Fitting a minibinder to a basic, partly hydrophobic helical surface

The helices of the periplasmic heavy metal sensor from Bacteroidia place hydrophobic side chains among many arginines and lysines. A partner must cover the nonpolar patches while accommodating the charges beside them. Here a 72-residue minibinder meets that problem through a series of mutants, each compared with the baseline, the best design so far. All structures and changes in binding are computed, and none is measured.

Target sequence: MKTILSTLLLVFTLCISFSAESQNADRFPRLRERIAQAKLREIRLQLKLDQTTFEQFRPIYLKYEQEISGIDFRNLARLMKVNADSLSAEDADQLIVSQLETSKKLIHIREKYYKEFRTVLAPQQIIKLYQTEAELRKKVLQEIKKRMISR

Starting binder: EEDDEEIEEVLSDNDEVQLIVLQWLFLPGPFGDDDDEEEEEASELFVAIVNNKDAAREAFRALIKVLRKEEE

Modelled complex:
């Protein structure tokens, strides 16, 4: 009897662990798709993708963007804001561990989707894809700075 | 045609505004393609954004402007 109960508890624990990974917390999916579509338009232009290649690429990029949009940088933001001398050891450990888990999740997504992008794009085109994203980020940061300075 | 209702809903949710804006501040390309000027710029914007809710909302509006849908 005790052995059967211990086995049931072990199975239940494993099931809980598996189901936690599939949770989607995206509250604004239409906005996030609009953001991804804007990035897709710029990628098509910069990489000069023909229609056939672009239609094969689009669904892969949308899934990539959906997974990337699930990365939460608020713990990193808290790490950069907080005075380390004011943290307990337990709070500091949790912030560091949480940030390390975020970094691992990001690397995993990038590795997964590099393989997916390779089904449609050459590696040289994927480098251009990443460069295009970096250029878009620069434009956004410059516009943010412009609005904050022009006050 | 007007799609601004979702944008206004996001703007009323400060946590979501921060989530989206911080991704643009802290998610560089996979090969660390920022230079020192970009790192300093992102750090200055971070300080402004976390200390001022209106600054965070303006950062989100800037994001939408750059990424805007279709030019007519």
């Amino acid at each position: 009897m005790k052995t059967i109960l211990s086995t049931l508890l072990l199975v239940f624990t494993l099931c809980i662990s598996f189901s936690a990974e599939s949770q989607n917390a995206d509250r604004f999916p239409r906005l996030r798709e609009r953001i991804a579509q804007a990035k897709l338009r710029e990628i098509r232009l910069q990489l000069k993708l023909d229609q056939t290649t672009f239609e094969q690429f689009r669904p892969i990029y949308l899934k990539y963007e959906q997974e990337i949009s699930g990365i939460d940088f608020r713990n990193l933001a808290r790490l950069m804001k907080v005075n380390a001398d004011s943290l307990s050891a337990e709070d500091a450990d949790q912030l560091i561990v949480s940030q390390l888990e975020t970094s691992k999740k990001l690397i995993h997504i990038r590795e997964k989707y590099y393989k997916e992008f390779r089904t449609v794009l050459a590696p040289q085109q994927i480098i251009k894809l990443y460069q295009t994203e970096a250029e878009l980020r620069k434009k956004v940061l410059q516009e943010i700075k412009k609005r904050m300075i022009s006050r | 045609e007007e799609d601004d209702e979702e944008i206004e809903e996001v703007l009323s949710d400060n946590d979501e505004v921060q989530l989206i804006v911080l991704q643009w501040l802290f998610l560089p390309g996979p090969f660390g393609d920022d230079d020192d000027e970009e790192e300093e710029e992102a750090s200055e914007l971070f300080v402004a954004i976390v200390n001022n809710k209106d600054a965070a909302r303006e950062a989100f509006r800037a994001l939408i402007k750059v990424l805007r849908k279709e030019e007519e």

Swaps always refer to the binder. The first, F26L, lies in helix 2, where phenylalanine rests against target F73, L76, A77 and M80. The mutant is predicted to bind better and becomes the baseline. Leucine keeps the same partners, while binder P28 gains contact with target F73 and L106. The smaller side chain may let the adjoining loop settle closer, although salt bridges to target R137 and K138 are lost.

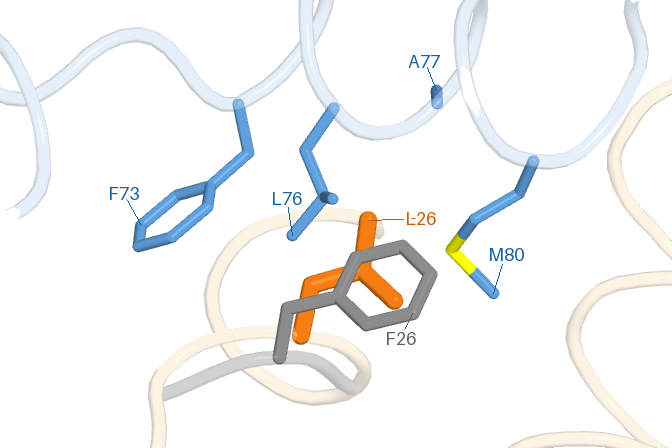
F26L beside target F73, L76, A77 and M80, with the old side chain gray, the new one orange and target residues blue. Only one of the repeated predictions is pictured each time, with dashes for its possible hydrogen bonds; the text counts only contacts that most of the models share.

E39D shortens a helix 3 glutamate that has no lasting target contact. The predicted effect is negative. Aspartate forms a salt bridge with target K145, but binder E38, E41 and L45 lose contacts with target R137, K145 and L141, respectively. Aspartate suits helices poorly and may unsettle this stretch.

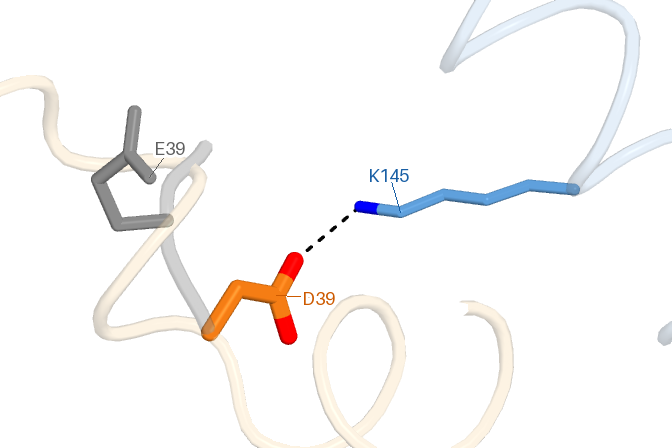
E39D and target K145, with the old binder laid onto the new pose.

In V10A+Q23R+L26F, V10 starts against target F28 and L31, Q23 hydrogen bonds to the target backbone around S69, and L26 occupies the F73 patch. Predicted binding is much worse. Alanine loses L31, and phenylalanine loses L76, A77 and M80. Arginine reaches target E65, but gives up the backbone bonds and approaches the like charge of target K39. Any of these could contribute.

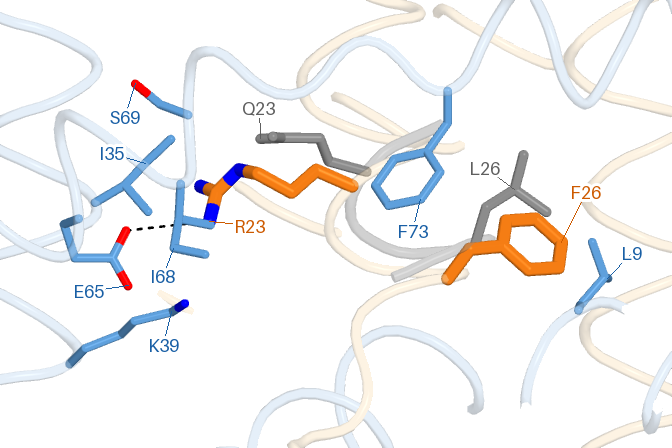
Q23R and L26F with target K39, E65, I68, S69 and F73.

I20F+A42E+F60S+R68A alters I20, which grazes target L31, R32 and I35; A42, which grazes R137 and L141; F60, which lies on L31; and R68, near the like charge of R34. This mutant is predicted to bind much worse. F20 and E42 make fuller contact, but S60 and A68 touch nothing consistently. Removing the ring that covers target L31 is one plausible cost.

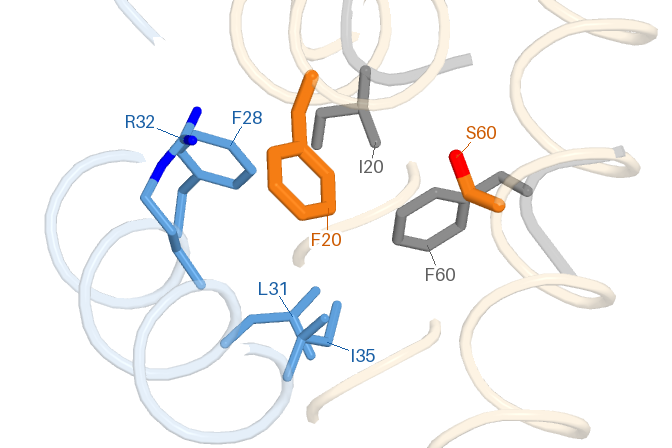
I20F and F60S with target F28, L31, R32 and I35.

E16W+P30W+A59K+E70Y replaces two glutamates paired with target R32 and K139, a loop proline against target R110 and Y130, and an alanine against target I144. The predicted effect is strongly negative. No reliable arrangement of the complex emerges, so contacts cannot say whether lost charge pairs or added bulk matter more.

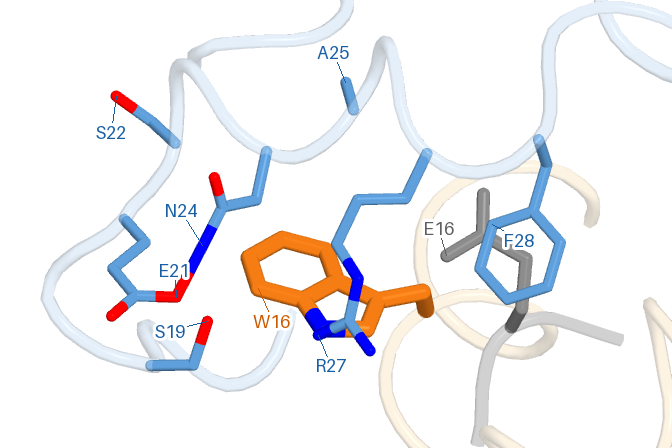
E16W with target residues including N24, A25, R27 and F28.

Before E9D+F46V+L67K, E9 touches target F28, F46 touches A77 and M80, and L67 touches I35 and A38. The mutant is predicted to bind worse. D9 and V46 keep their partners, whereas K67 loses A38 and sits near target R34. A positive charge probably suits this nonpolar spot with its basic rim poorly.

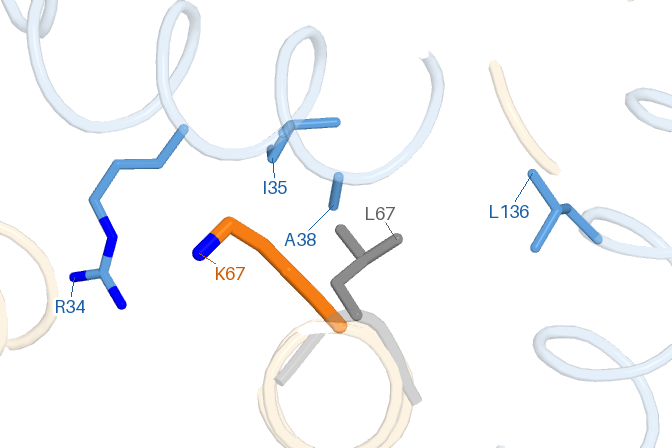
L67K with target R34, I35, A38 and L136.

V10T+L19V+P30D+A62V changes residues that meet, in order, target F28 and L31, D72 and R74, R110 and Y130, and E143 and I144. Predicted binding declines. T10 keeps its partners and V62 adds R147, but V19 loses D72 and D30 trades the proline's packing for a salt bridge with R110. Binder W24 also loses its backbone hydrogen bond to target R137, suggesting a disturbance around the central loop.

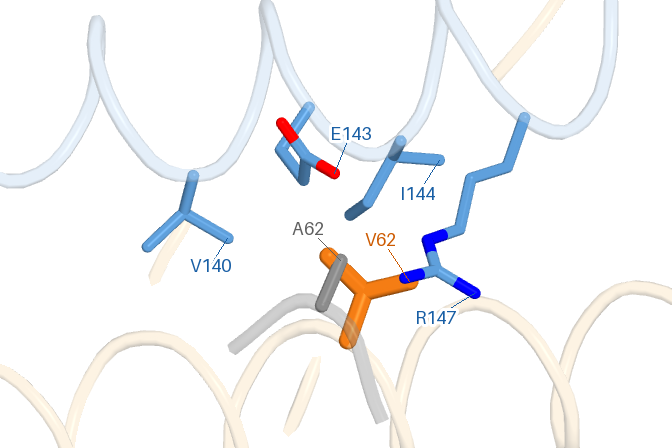
A62V with target V140, E143, I144 and R147.

L63K replaces a helix 4 leucine that leans on target V140. The predicted effect is large and negative, and the complex has no dependable modelled pose. The likely cause is a charge forced into a hydrophobic position, close to an already basic target helix.

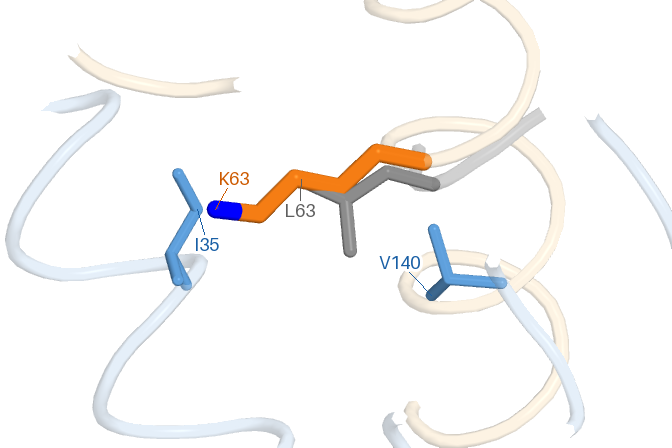
L63K with target I35 and V140.

In E9Y+E58L+V66I, the outgoing E9 touches target F28, E58 pairs with R147, and V66 meets K139, V140 and E143. The combination is predicted to bind worse. Y9 and I66 find no new partners, and L58 only brushes R147. The lost salt bridge may contribute, but its effect is not isolated.

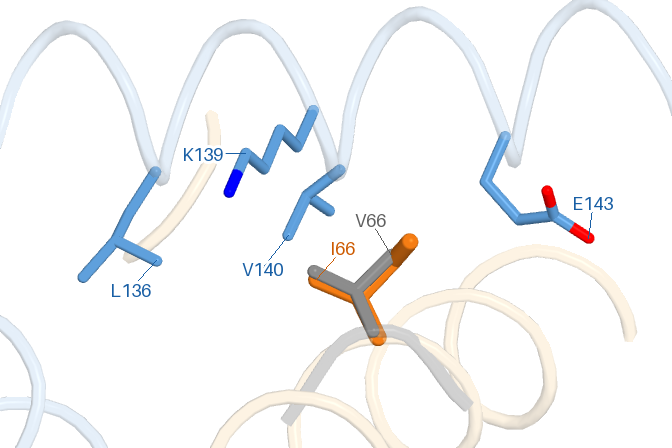
V66I with target L136, K139, V140 and E143.

E16K+I49F+L63Q alters the glutamate paired with target R32, an isoleucine against target M148, and the leucine on target V140. Binding is predicted to be much worse. The binder shifts: F49 retains M148, K16 loses the salt bridge, and Q63 leaves V140 for F28 and R32. As with lysine, a polar residue at 63 may be the trouble, though the charge reversal at 16 is also suspect.

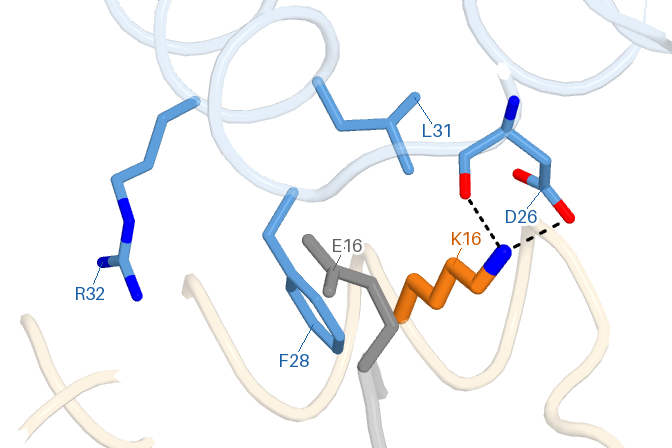
E16K with target D26, F28, L31 and R32.

V10A+L19V+E39P+E58K involves V10 on target F28 and L31, L19 on D72 and R74, the unengaged E39, and E58 paired with R147. The predicted effect is negative. A10 and V19 cover less of the target, and K58 exchanges the salt bridge for contact with target M148. P39 still has no partner and may distort helix 3.

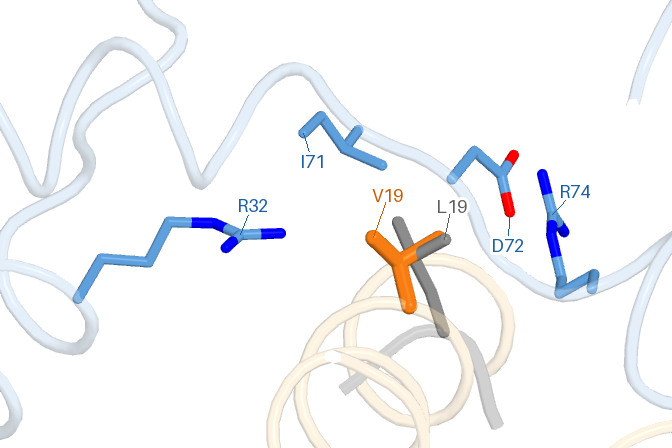
L19V with target R32, I71, D72 and R74.

In N14E+L63I+L67F+E71L, N14 has no regular partner, L63 touches target V140, L67 touches I35 and A38, and E71 skims R34, A38 and R41. The mutant is predicted to bind better, and all four swaps enter the baseline. E14 remains free and I63 only grazes V140, but F67 spans I35, A38, K39 and V140, while L71 lies along R34. The ring bridging two target helices is an attractive explanation, though it is not tested alone.

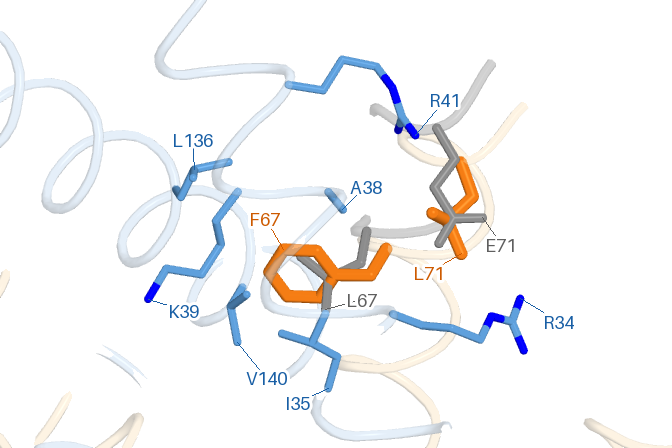
L67F and E71L with target R34, I35, A38, K39 and V140.

F31G+E41L+A48E replaces a loop phenylalanine on target Y130, a glutamate alongside target K145, and an alanine now without a partner. The predicted effect is positive, and this becomes the baseline. G31 and E48 make only glancing contacts, while L41 keeps K145 and adds L141. Extra hydrophobic cover may outweigh the lost ring and the loss of some backbone bonds from binder Q23.

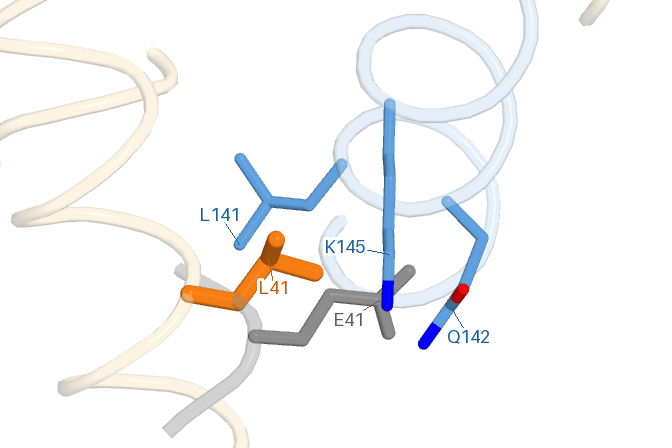
E41L with target L141, Q142 and K145.

Ahead of L19Y+L27D+E38T+V50S, L19 touches target R74, L27 touches F73 and L106, E38 pairs with R137, and V50 touches K81. Predicted binding improves, so these swaps are carried forward. Y19 hydrogen bonds to the backbone of target S69 and G70 and lies against D72 and R74. D27 keeps F73, forms a salt bridge with R110, and bonds through its backbone to R137. T38 largely withdraws, and S50 stays on K81. The new polar anchors probably account for the gain together.

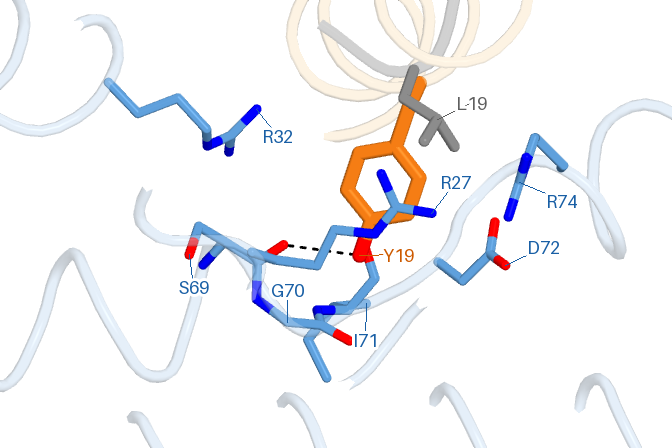
L19Y with target S69, G70, I71, D72 and R74.

K69E reverses the charge of a helix 4 residue with no persistent contact. Predicted binding is essentially unchanged, and the baseline stands. Glutamate finds no partner either, suggesting that added negative charge does little at a distance from the target.

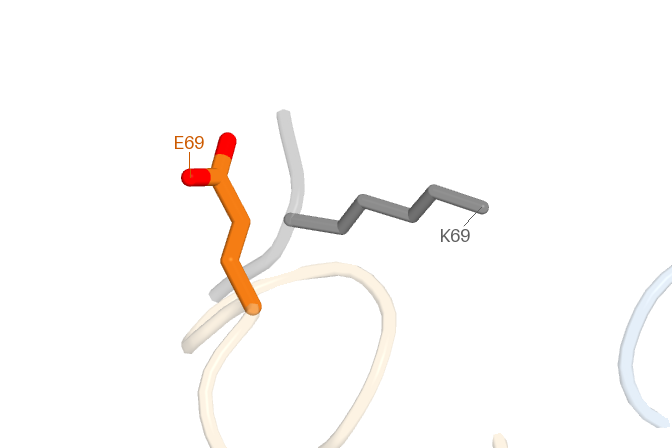
K69E, with no target residue close enough to be drawn.

D4F+A59M+A62E changes an aspartate that skims target R34 and two alanines against target I144, with A62 also touching E143 and R147. The mutant is predicted to bind much worse. F4 finds no partner, M59 stays on I144, and E62 pairs with R147 but loses E143 and I144. Longer side chains may hold these closely apposed helices apart.

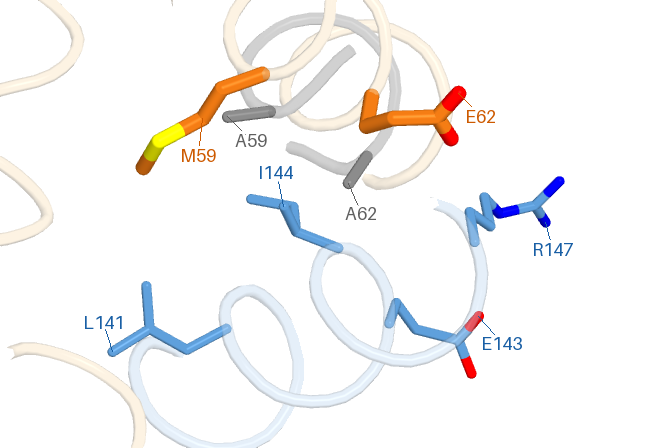
A62E and A59M with target L141, E143, I144 and R147.

In I7P+Q23E+D27A+E58M, I7 grazes target L31, Q23 hydrogen bonds to R32 and the backbone of S69 and I71, D27 engages R110 and R137, and E58 pairs with R147. The predicted effect is strongly negative. P7 loses contact, A27 keeps only F73, and M58 lies against R147 and R151 without a charge pair. E23 forms a salt bridge with R32 but loses the backbone bonds, plausibly because it lacks glutamine's amide donor.

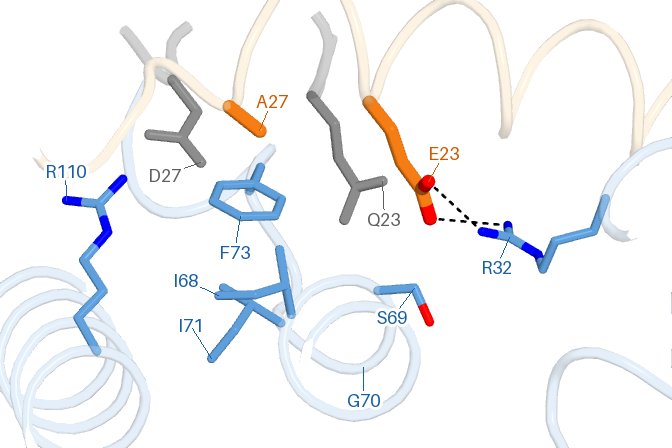
Q23E and D27A with target R32, S69, I71, F73 and R110.

E16Q+T38D+E39Q+E58Q affects the lightly engaged T38 and three glutamates now paired, in order, with target R27, R137 and R147. Binding is predicted to be about the same, and the baseline stays. Q16 hydrogen bonds to the backbone of target A25 and R27, and Q58 to R147, while D38 makes slight contact and Q39 none. Hydrogen bonds appear able to stand in for some peripheral salt bridges.

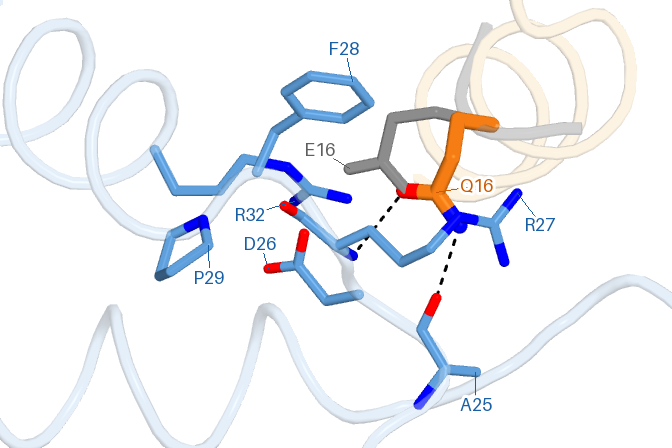
E16Q with target A25, D26, R27 and F28.

The best design overall carries F26L, N14E+L63I+L67F+E71L, F31G+E41L+A48E and L19Y+L27D+E38T+V50S. It is predicted to bind far better than the start, with a confidently modelled interface.

Final binder: EEDDEEIEEVLSDEDEVQYIVLQWLLDPGPGGDDDDETEELASELFVEISNNKDAAREAFRAIIKVFRKELE

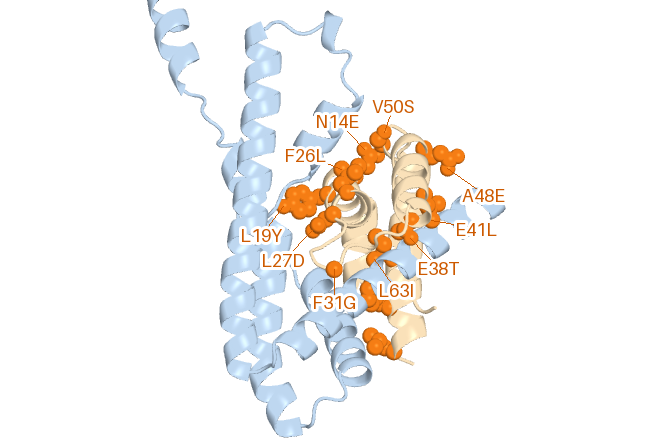
The whole final complex, with the target pale blue, the binder pale orange and side chains that differ from the start as orange spheres.

For this target, the predictions favor fitted hydrophobic cover. Leucine is preferred to phenylalanine at binder position 26, on the target F73 patch, and position 63 near target V140 should stay nonpolar. Evidence from combined swaps supports phenylalanines at 60 and 67, over target L31 and I35, leucine at 41 on target L141, and small residues at 59 and 62 against target I144.

The favored polar anchors are binder Y19 and Q23, which bond to the target backbone from S69 to I71, and D27, which pairs with target R110. Positions 16 and 58 appear to accept either an acid or an amide. The predictions argue against lysine at 63 or 67, aspartate in place of glutamate at 39, and salt bridges gained at the expense of close packing or backbone hydrogen bonds.